The binder covered a mostly helical surface of the Fe/B12 periplasmic-binding domain-containing protein from Nitrosomonadales, where exposed hydrophobic side chains lay between charged and polar ones. All structures and binding outcomes here were computed, not measured.

Target sequence: MRAYFQIAAAPLLTVNDAHIVSDVLRLCGAQNVFAAVPLLTPAISNEALVKENPQLMLAVAATHEQEEETKKIWRGLPLIAARQGRMAFIHPDLISRSTPRILLGAKRICEQIESARH

Starting sequence of the 66-residue minibinder: DSEKKRKRIEALAKLVRRIFEEWIKEAFEEDDDDDDGDDDDKIAAIDAFIRELIRAAYELLESLLD

Co-folded model of the target and the binder:
Amino acid sequence: MRAYFQIAAAPLLTVNDAHIVSDVLRLCGAQNVFAAVPLLTPAISNEALVKENPQLMLAVAATHEQEEETKKIWRGLPLIAARQGRMAFIHPDLISRSTPRILLGAKRICEQIESARH
Amino acid sequence: DSEKKRKRIEALAKLVRRIFEEWIKEAFEEDDDDDDGDDDDKIAAIDAFIRELIRAAYELLESLLD
Repeated sequence: MRAYFQIAAAPLLTVNDAHIVSDVLRLCGAQNVFAAVPLLTPAISNEALVKENPQLMLAVAATHEQEEETKKIWRGLPLIAARQGRMAFIHPDLISRSTPRILLGAKRICEQIESARH
Repeated sequence: DSEKKRKRIEALAKLVRRIFEEWIKEAFEEDDDDDDGDDDDKIAAIDAFIRELIRAAYELLESLLD
């Protein structure tokens, strides 16, 4: 499953293969569409995101308001995952520090990836 | 099937190892040059972290193998 993980908007910040989030995505049987970018947390363009057109879109969001704002932005782009409602969110506390909570975040991400395979 | 299971177990082991190694660096990075009697606190912190990490890893492993 080709997935995109967003850590921030304006500019769009994602993660490359060296980031711990990519370890989580691999565990869950997903491919990070920006794995090959040489920066750990690269800024990417809307055009690059649209070109990759991932099957699942993931982002950090601490609040429901942040989730809805992110969904609105993604739905304004020609992205298959946004049209299909394949957008999921994780609280930044689950991934921001190297703590056992990352494994809870990983479980939730894996559940979202399995749900999206339908 | 068994290759998928093996790859998941390997990925989980690597993730667990990375979490612990990064935490150790962060927790015990060179603030220990003049410190007497904090060893019991460090042992307690490591013990608490390992117990939480093992519990979380076991729960995740069960969900992956289900």

The binder's first helix crossed target Ile20, Val24, Leu27 and Leu103, while its second ran from target Pro100 toward Lys107. Each variant was built on the best design so far, called the parent, and compared with it.

## Variant 1

The p.Trp23Phe + p.Leu53Ala variant was predicted to bind less strongly than the parent. Binder position 23 only grazed target Ser98 with either ring. Ala53, like the leucine, met target Pro100, but binder Leu60 lost target Leu103. Shrinking two hydrophobic side chains together may have loosened the packing.

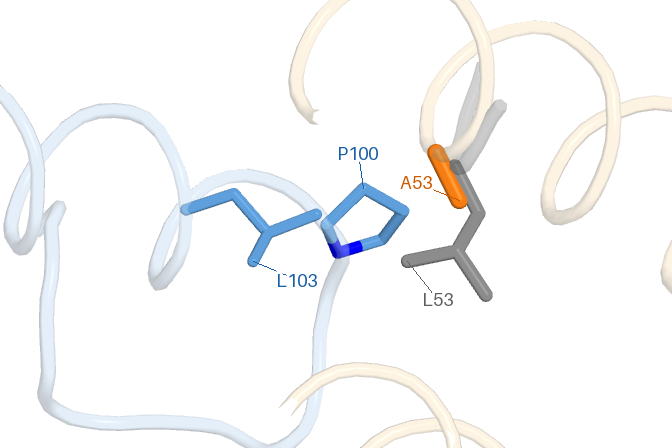
p.Leu53Ala beside target Pro100 and Leu103, with the old side chain gray, the new one orange and target residues blue. Dashes in these pictures mark polar contacts in a single prediction; the description keeps to bonds found in a majority of the models.

## Variant 2

p.Ala11Ile + p.Leu60Gln left the modelled hold on the target looser. Ile11 added target Arg26 to its Leu27 contact. Gln60 reached target Leu27 and hydrogen-bonded to the Lys107 backbone, but gave up Leu103 and Ala106. Binder Leu15 and Val16 also lost hydrophobic contacts, which the polar gains apparently could not replace.

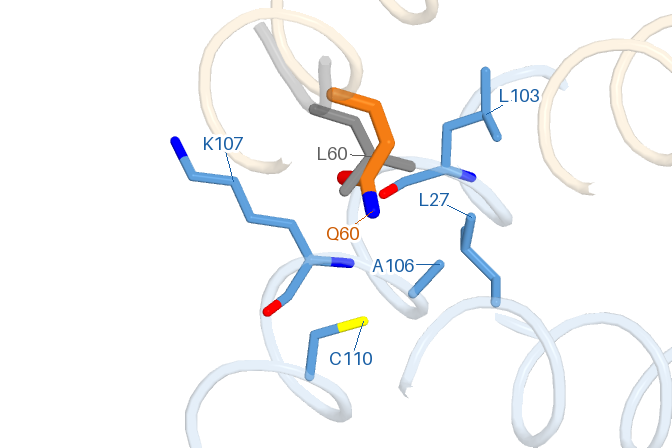
p.Leu60Gln among target Leu27, Leu103, Ala106, Lys107 and Cys110.

## Variant 3

With p.Leu15Glu + p.Leu60Ile, the binder was expected to bind far more loosely, and no reliable complex emerged. Binder Leu15 had nestled among target Ile20, Val24 and Leu103, where burying a carboxylate would probably be costly. The branched Ile60 may also have fitted poorly against target Ala106.

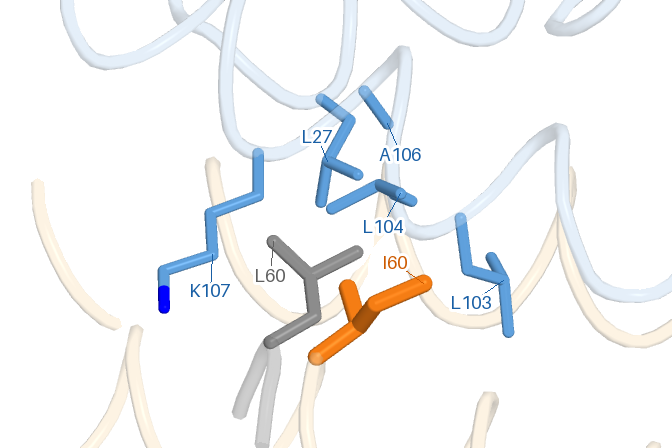
p.Leu60Ile laid onto the parent's pose, near target Leu103, Ala106 and Lys107.

## Variant 4

Introducing p.Arg18His + p.Tyr58Arg had little effect on predicted binding, and the parent stayed. Binder Arg18 had formed a salt bridge with target Asp23 and a hydrogen bond to the Ala18 backbone. His18 instead hydrogen-bonded to Asp23, kept target Ile20 and added His19, apparently a fair exchange. Binder position 58 made no lasting contact either way.

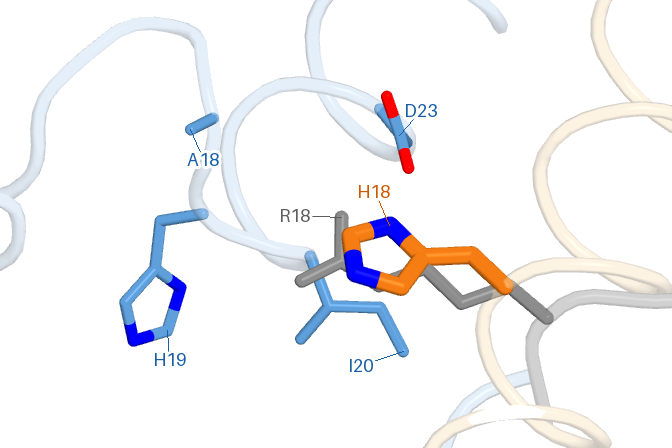
p.Arg18His with target Ala18, His19, Ile20 and Asp23.

## Variant 5

The p.Arg18Pro + p.Leu53Met variant bound far less strongly in the prediction and could not be placed reliably. Proline removed the side chain that paired with target Asp23 and probably disrupted the binder's first helix. The effect of Met53, replacing a leucine against target Pro100, could not be separated.

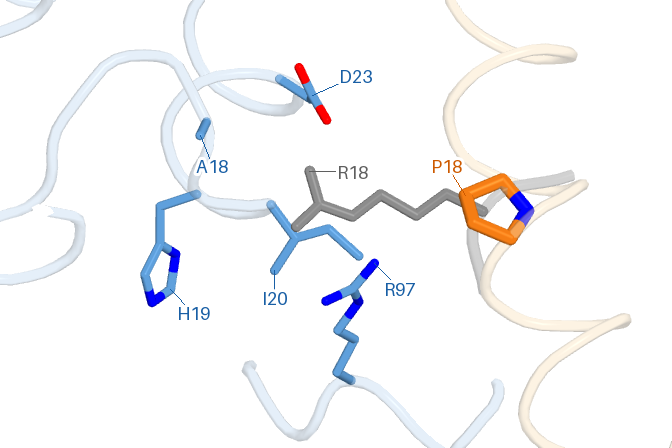
p.Arg18Pro near target Ala18, Ile20 and Asp23.

## Variant 6

p.Glu22Ala + p.Leu60Phe loosened the computed grip. Ala22 could not make the glutamate's hydrogen bond to target Ser98. Phe60 exchanged target Leu103 for Leu27 and Cys110, while binder Leu64 lost Leu27, suggesting that the ring crowded its neighbour.

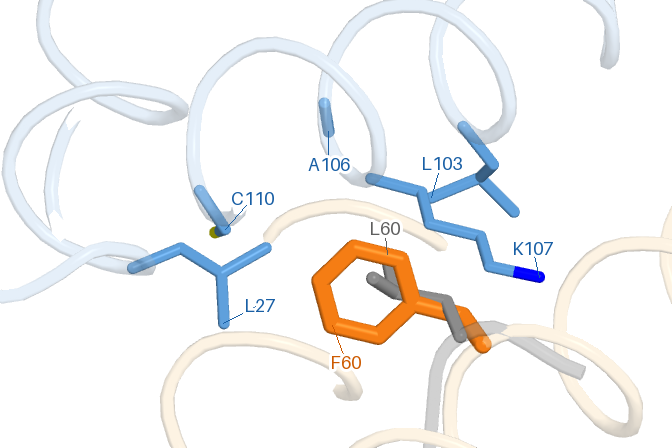
p.Leu60Phe among target Leu27, Leu103, Ala106, Lys107 and Cys110.

## Variant 7

With p.Ala56Leu + p.Glu59Asp, the binder was predicted to bind more tightly, and this became the parent. Binder Ala56 had touched only target Leu103, whereas leucine also reached Pro100 and Leu104, plausibly filling spare hydrophobic space. Asp59 formed a salt bridge with target Lys107, where glutamate had made no lasting contact. Either edit, or both, could have supplied the gain.

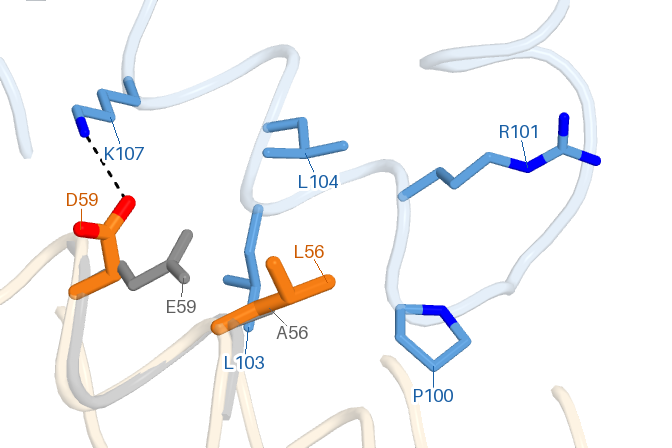
p.Ala56Leu + p.Glu59Asp facing target Pro100, Leu103, Leu104 and Lys107.

## Variant 8

Introducing p.Glu22Met + p.Leu64Phe impaired modelled binding. Met22 touched target Ser98 without a hydrogen bond, although binder Glu26 supplied one. Phe64 met target Leu27 and Cys110, as the parent's leucine did, but binder Leu56 and Leu60 lost hydrophobic contacts. The ring may have nudged the second helix away.

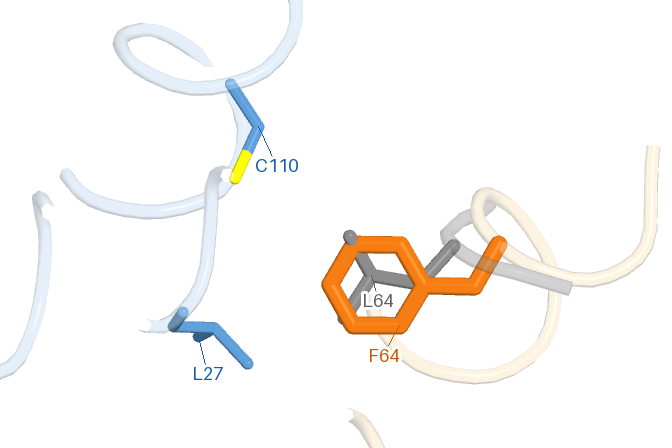
p.Leu64Phe against target Leu27 and Cys110.

## Variant 9

The p.Leu15Ser + p.Glu22Gly variant was expected to bind far less strongly, and its placement was uncertain. Serine was probably too small and polar to fill Leu15's place among target Ile20, Val24 and Leu103. Glycine removed the side chain bonded to target Ser98 and may have destabilized the helix.

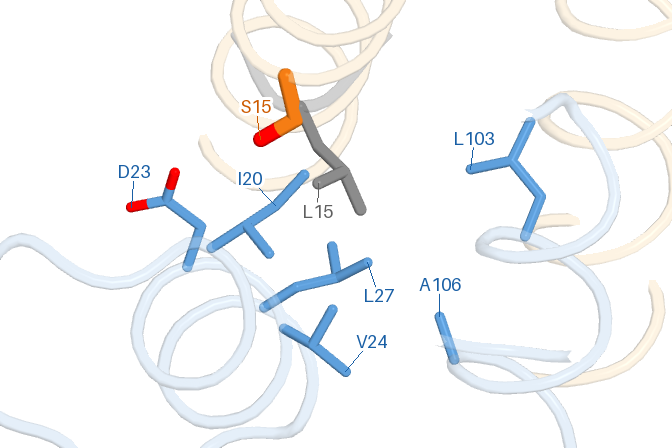
p.Leu15Ser laid onto the parent's pose, near target Ile20, Val24 and Leu103.

## Variant 10

p.Glu52Gln + p.Leu64Phe left the predicted hold looser. Gln52 still lay against target Pro100, and Phe64 against target Leu27 and Cys110. Binder Leu60 again lost target Leu103. That recurrence cast suspicion on the phenylalanine, although it was never tried alone.

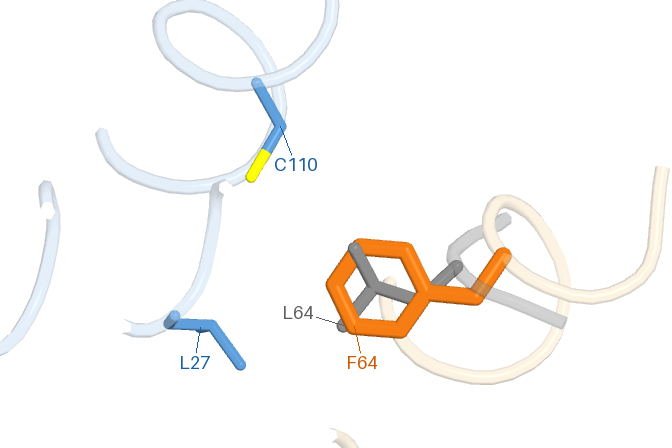
p.Leu64Phe beside target Leu27 and Cys110.

## Variant 11

With p.Glu26Thr + p.Ala57Trp, computed binding was much as before, so the parent stayed. Binder position 26 had no persistent contact with either side chain, and Trp57 only brushed target Leu103, as alanine had. The large ring apparently added no useful surface, and nearby losses at binder Leu53 and Leu60 carried no evident cost.

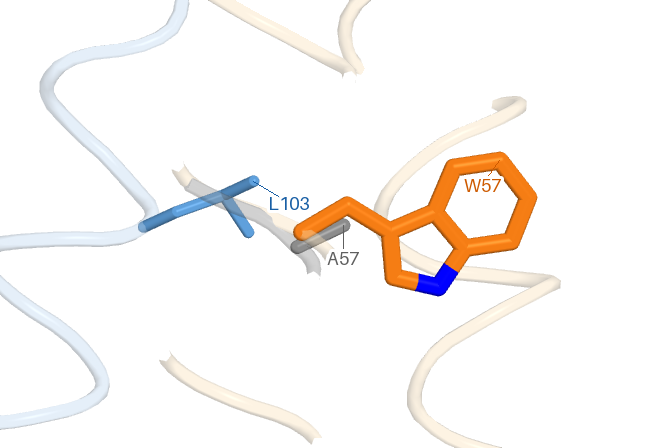
p.Ala57Trp near target Leu103.

## Variant 12

Introducing p.Glu52Leu + p.Leu53Trp severely impaired predicted binding, leaving no dependable pose. Both original binder residues had rested against target Pro100, with Leu53 also reaching Leu103. Tryptophan may have been too bulky there, although the lost charge at position 52 could also have mattered.

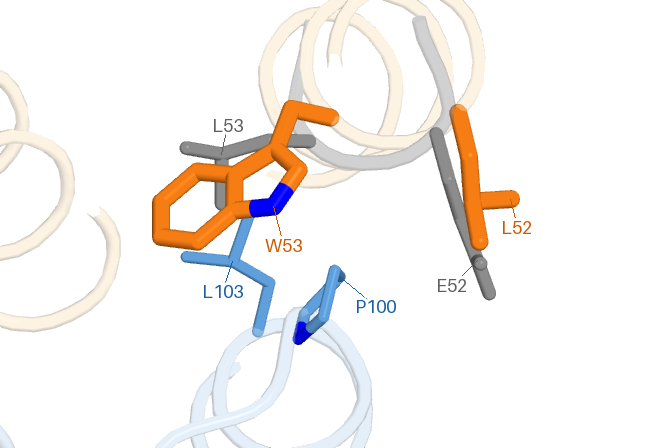
p.Glu52Leu + p.Leu53Trp near target Pro100 and Leu103.

## Variant 13

The p.Ala11Gly + p.Ala57Gly variant was modelled to bind about as strongly as the parent, which was retained. Gly11 largely withdrew from target Leu27, and position 57 still only skimmed target Leu103. Binder Ser63 gained target Lys107 while some hydrophobic contacts lapsed. Neither alanine's methyl group seemed essential.

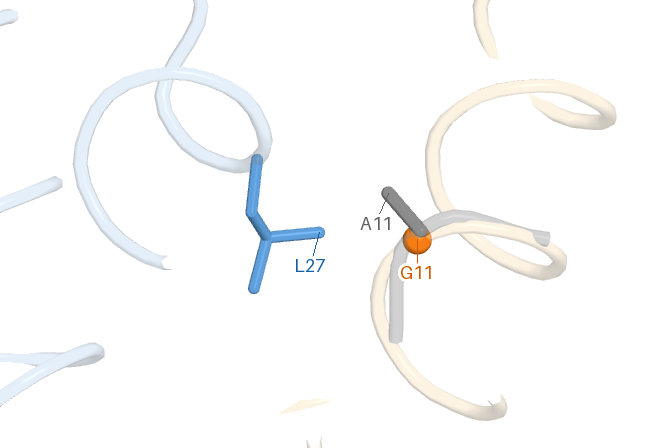
p.Ala11Gly near target Leu27.

## Variant 14

p.Ala11Asp + p.Leu53Ala left the predicted hold tighter, and both edits were carried forward. Asp11 kept the contact with target Leu27. Ala53 kept target Pro100 but released Leu103, and binder Leu56 and Leu60 lost target Leu104 and Leu103, respectively. These contacts did not explain the gain. Ala53 had fared differently in variant 1, so its partner edit or the now larger neighbour at position 56 may have mattered.

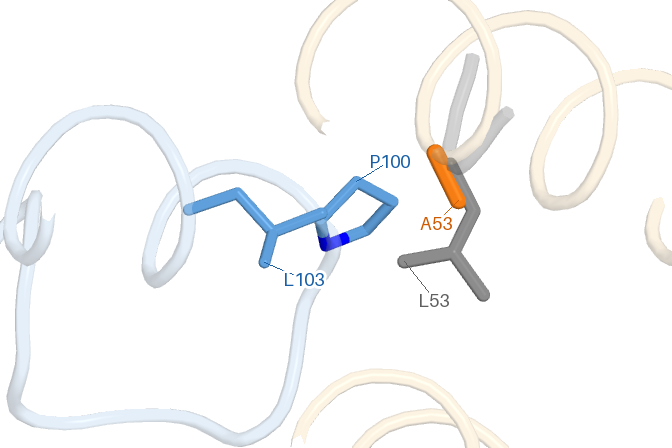
p.Leu53Ala beside target Pro100 and Leu103.

## Variant 15

With p.Glu22Gln + p.Leu64Val, the binder was expected to bind more loosely. Gln22 preserved the hydrogen bond to target Ser98. Val64 kept target Cys110 but lost Leu27, although binder Leu60 picked up Leu27 and Leu103. Valine's shorter reach was a plausible cause, though glutamate's charge had gone too.

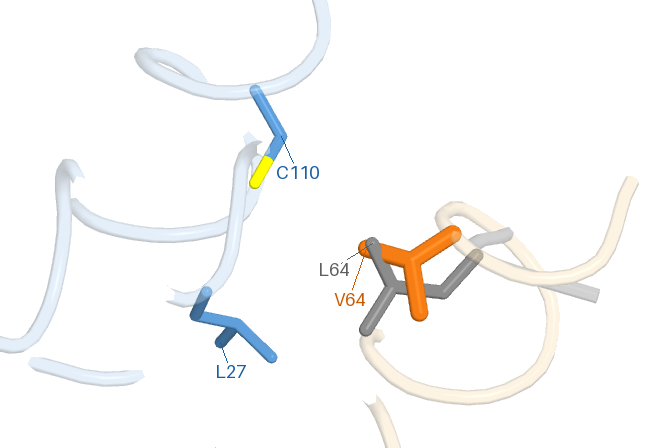
p.Leu64Val near target Leu27 and Cys110.

## Variant 16

Introducing p.Ala57Leu + p.Leu64Tyr greatly weakened computed binding. Leu57 made firmer contact with target Leu103 than alanine had, but binder Leu15 lost that residue. Tyr64 retained target Cys110 without Leu27, and binder Leu60 lost target Ala106. Since position 57 had tolerated tryptophan and glycine, tyrosine seemed the likelier cause, though Leu57 could have intruded on Leu15.

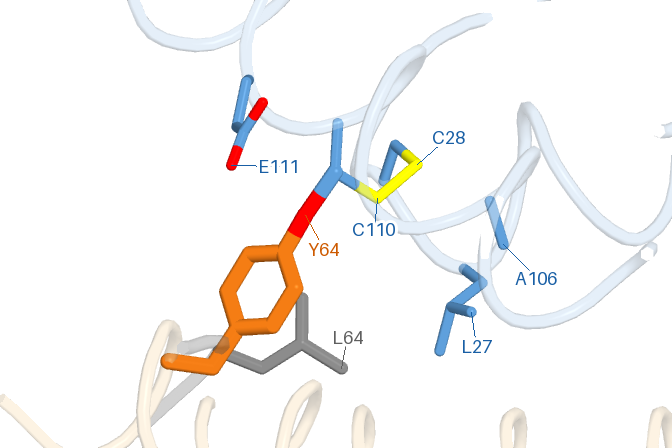
p.Leu64Tyr near target Leu27, Ala106 and Cys110.

## Variant 17

The p.Leu60Arg + p.Leu64Met variant was predicted to bind far less strongly, with no trustworthy arrangement on the target. Binder Leu60 had lain against target Ala106 and Lys107, so arginine probably brought positive charge to a hydrophobic site beside a lysine. Met64 simultaneously replaced the leucine spanning target Leu27 and Cys110.

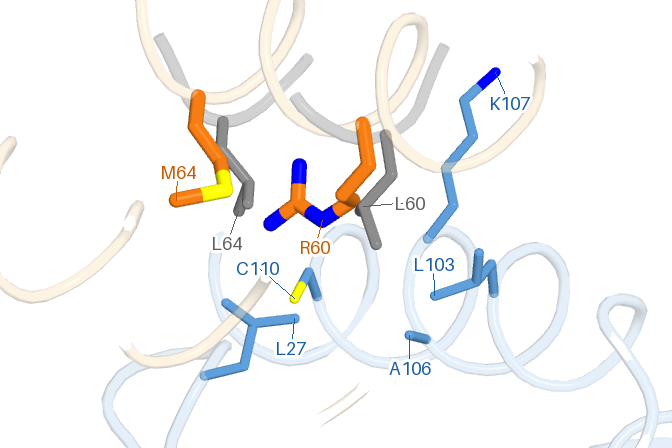
p.Leu60Arg + p.Leu64Met near target Leu27, Ala106, Lys107 and Cys110.

## Variant 18

p.Asp1Ser + p.Ile9Val tightened the modelled hold, and both edits were kept. Neither binder position, at the N-terminus or within the first helix, made lasting contact with the target before or after. The contacts therefore offered no explanation, and an effect on the binder's own fold remained conjecture.

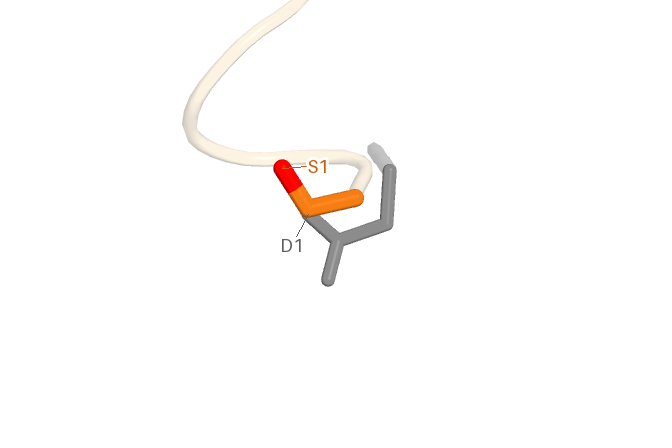
p.Asp1Ser, with no target residue close enough to be drawn.

## The design and its target

The best design overall was variant 18, carrying p.Asp1Ser + p.Ile9Val + p.Ala11Asp + p.Leu53Ala + p.Ala56Leu + p.Glu59Asp. It was predicted to bind far better than the starting design, with a confidently modelled interface.

Final sequence: SSEKKRKRVEDLAKLVRRIFEEWIKEAFEEDDDDDDGDDDDKIAAIDAFIREAIRLAYDLLESLLD

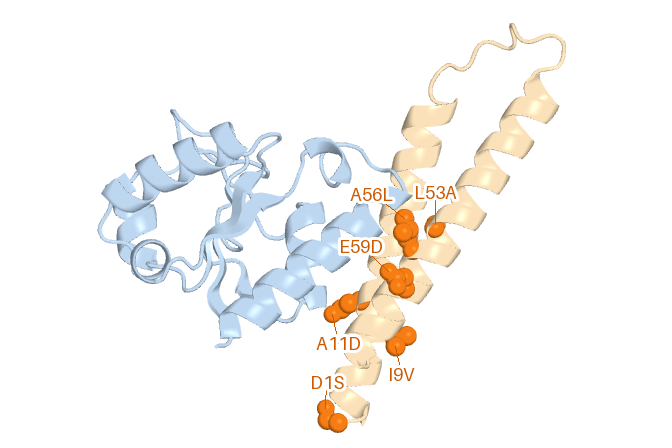
The whole final complex, with the target pale blue, the binder pale orange and side chains differing from the start as orange spheres.

Because edits came in pairs, preferences at single positions remained inferences. The predictions favored an aliphatic centre, with binder Leu15 among target Ile20, Val24 and Leu103, and leucines at binder positions 56, 60 and 64 running from target Pro100 past Ala106 to Leu27 and Cys110. Binder Leu12, Val16, Ile19 and Phe49 completed that surface but were never varied. Alanine sufficed at position 53 alongside Leu56 and Asp11.

At the rim, the predictions favored polar partners: binder Asp59 for target Lys107, Glu22 for target Ser98, and arginine or histidine at position 18 for target Asp23. They argued against polar residues at binder positions 15 and 60, proline at 18 and a bulky ring at 53. Every variant that replaced Leu60 or Leu64 was predicted to bind worse, even with another hydrophobic residue, so the models favored leucine's particular shape at both positions.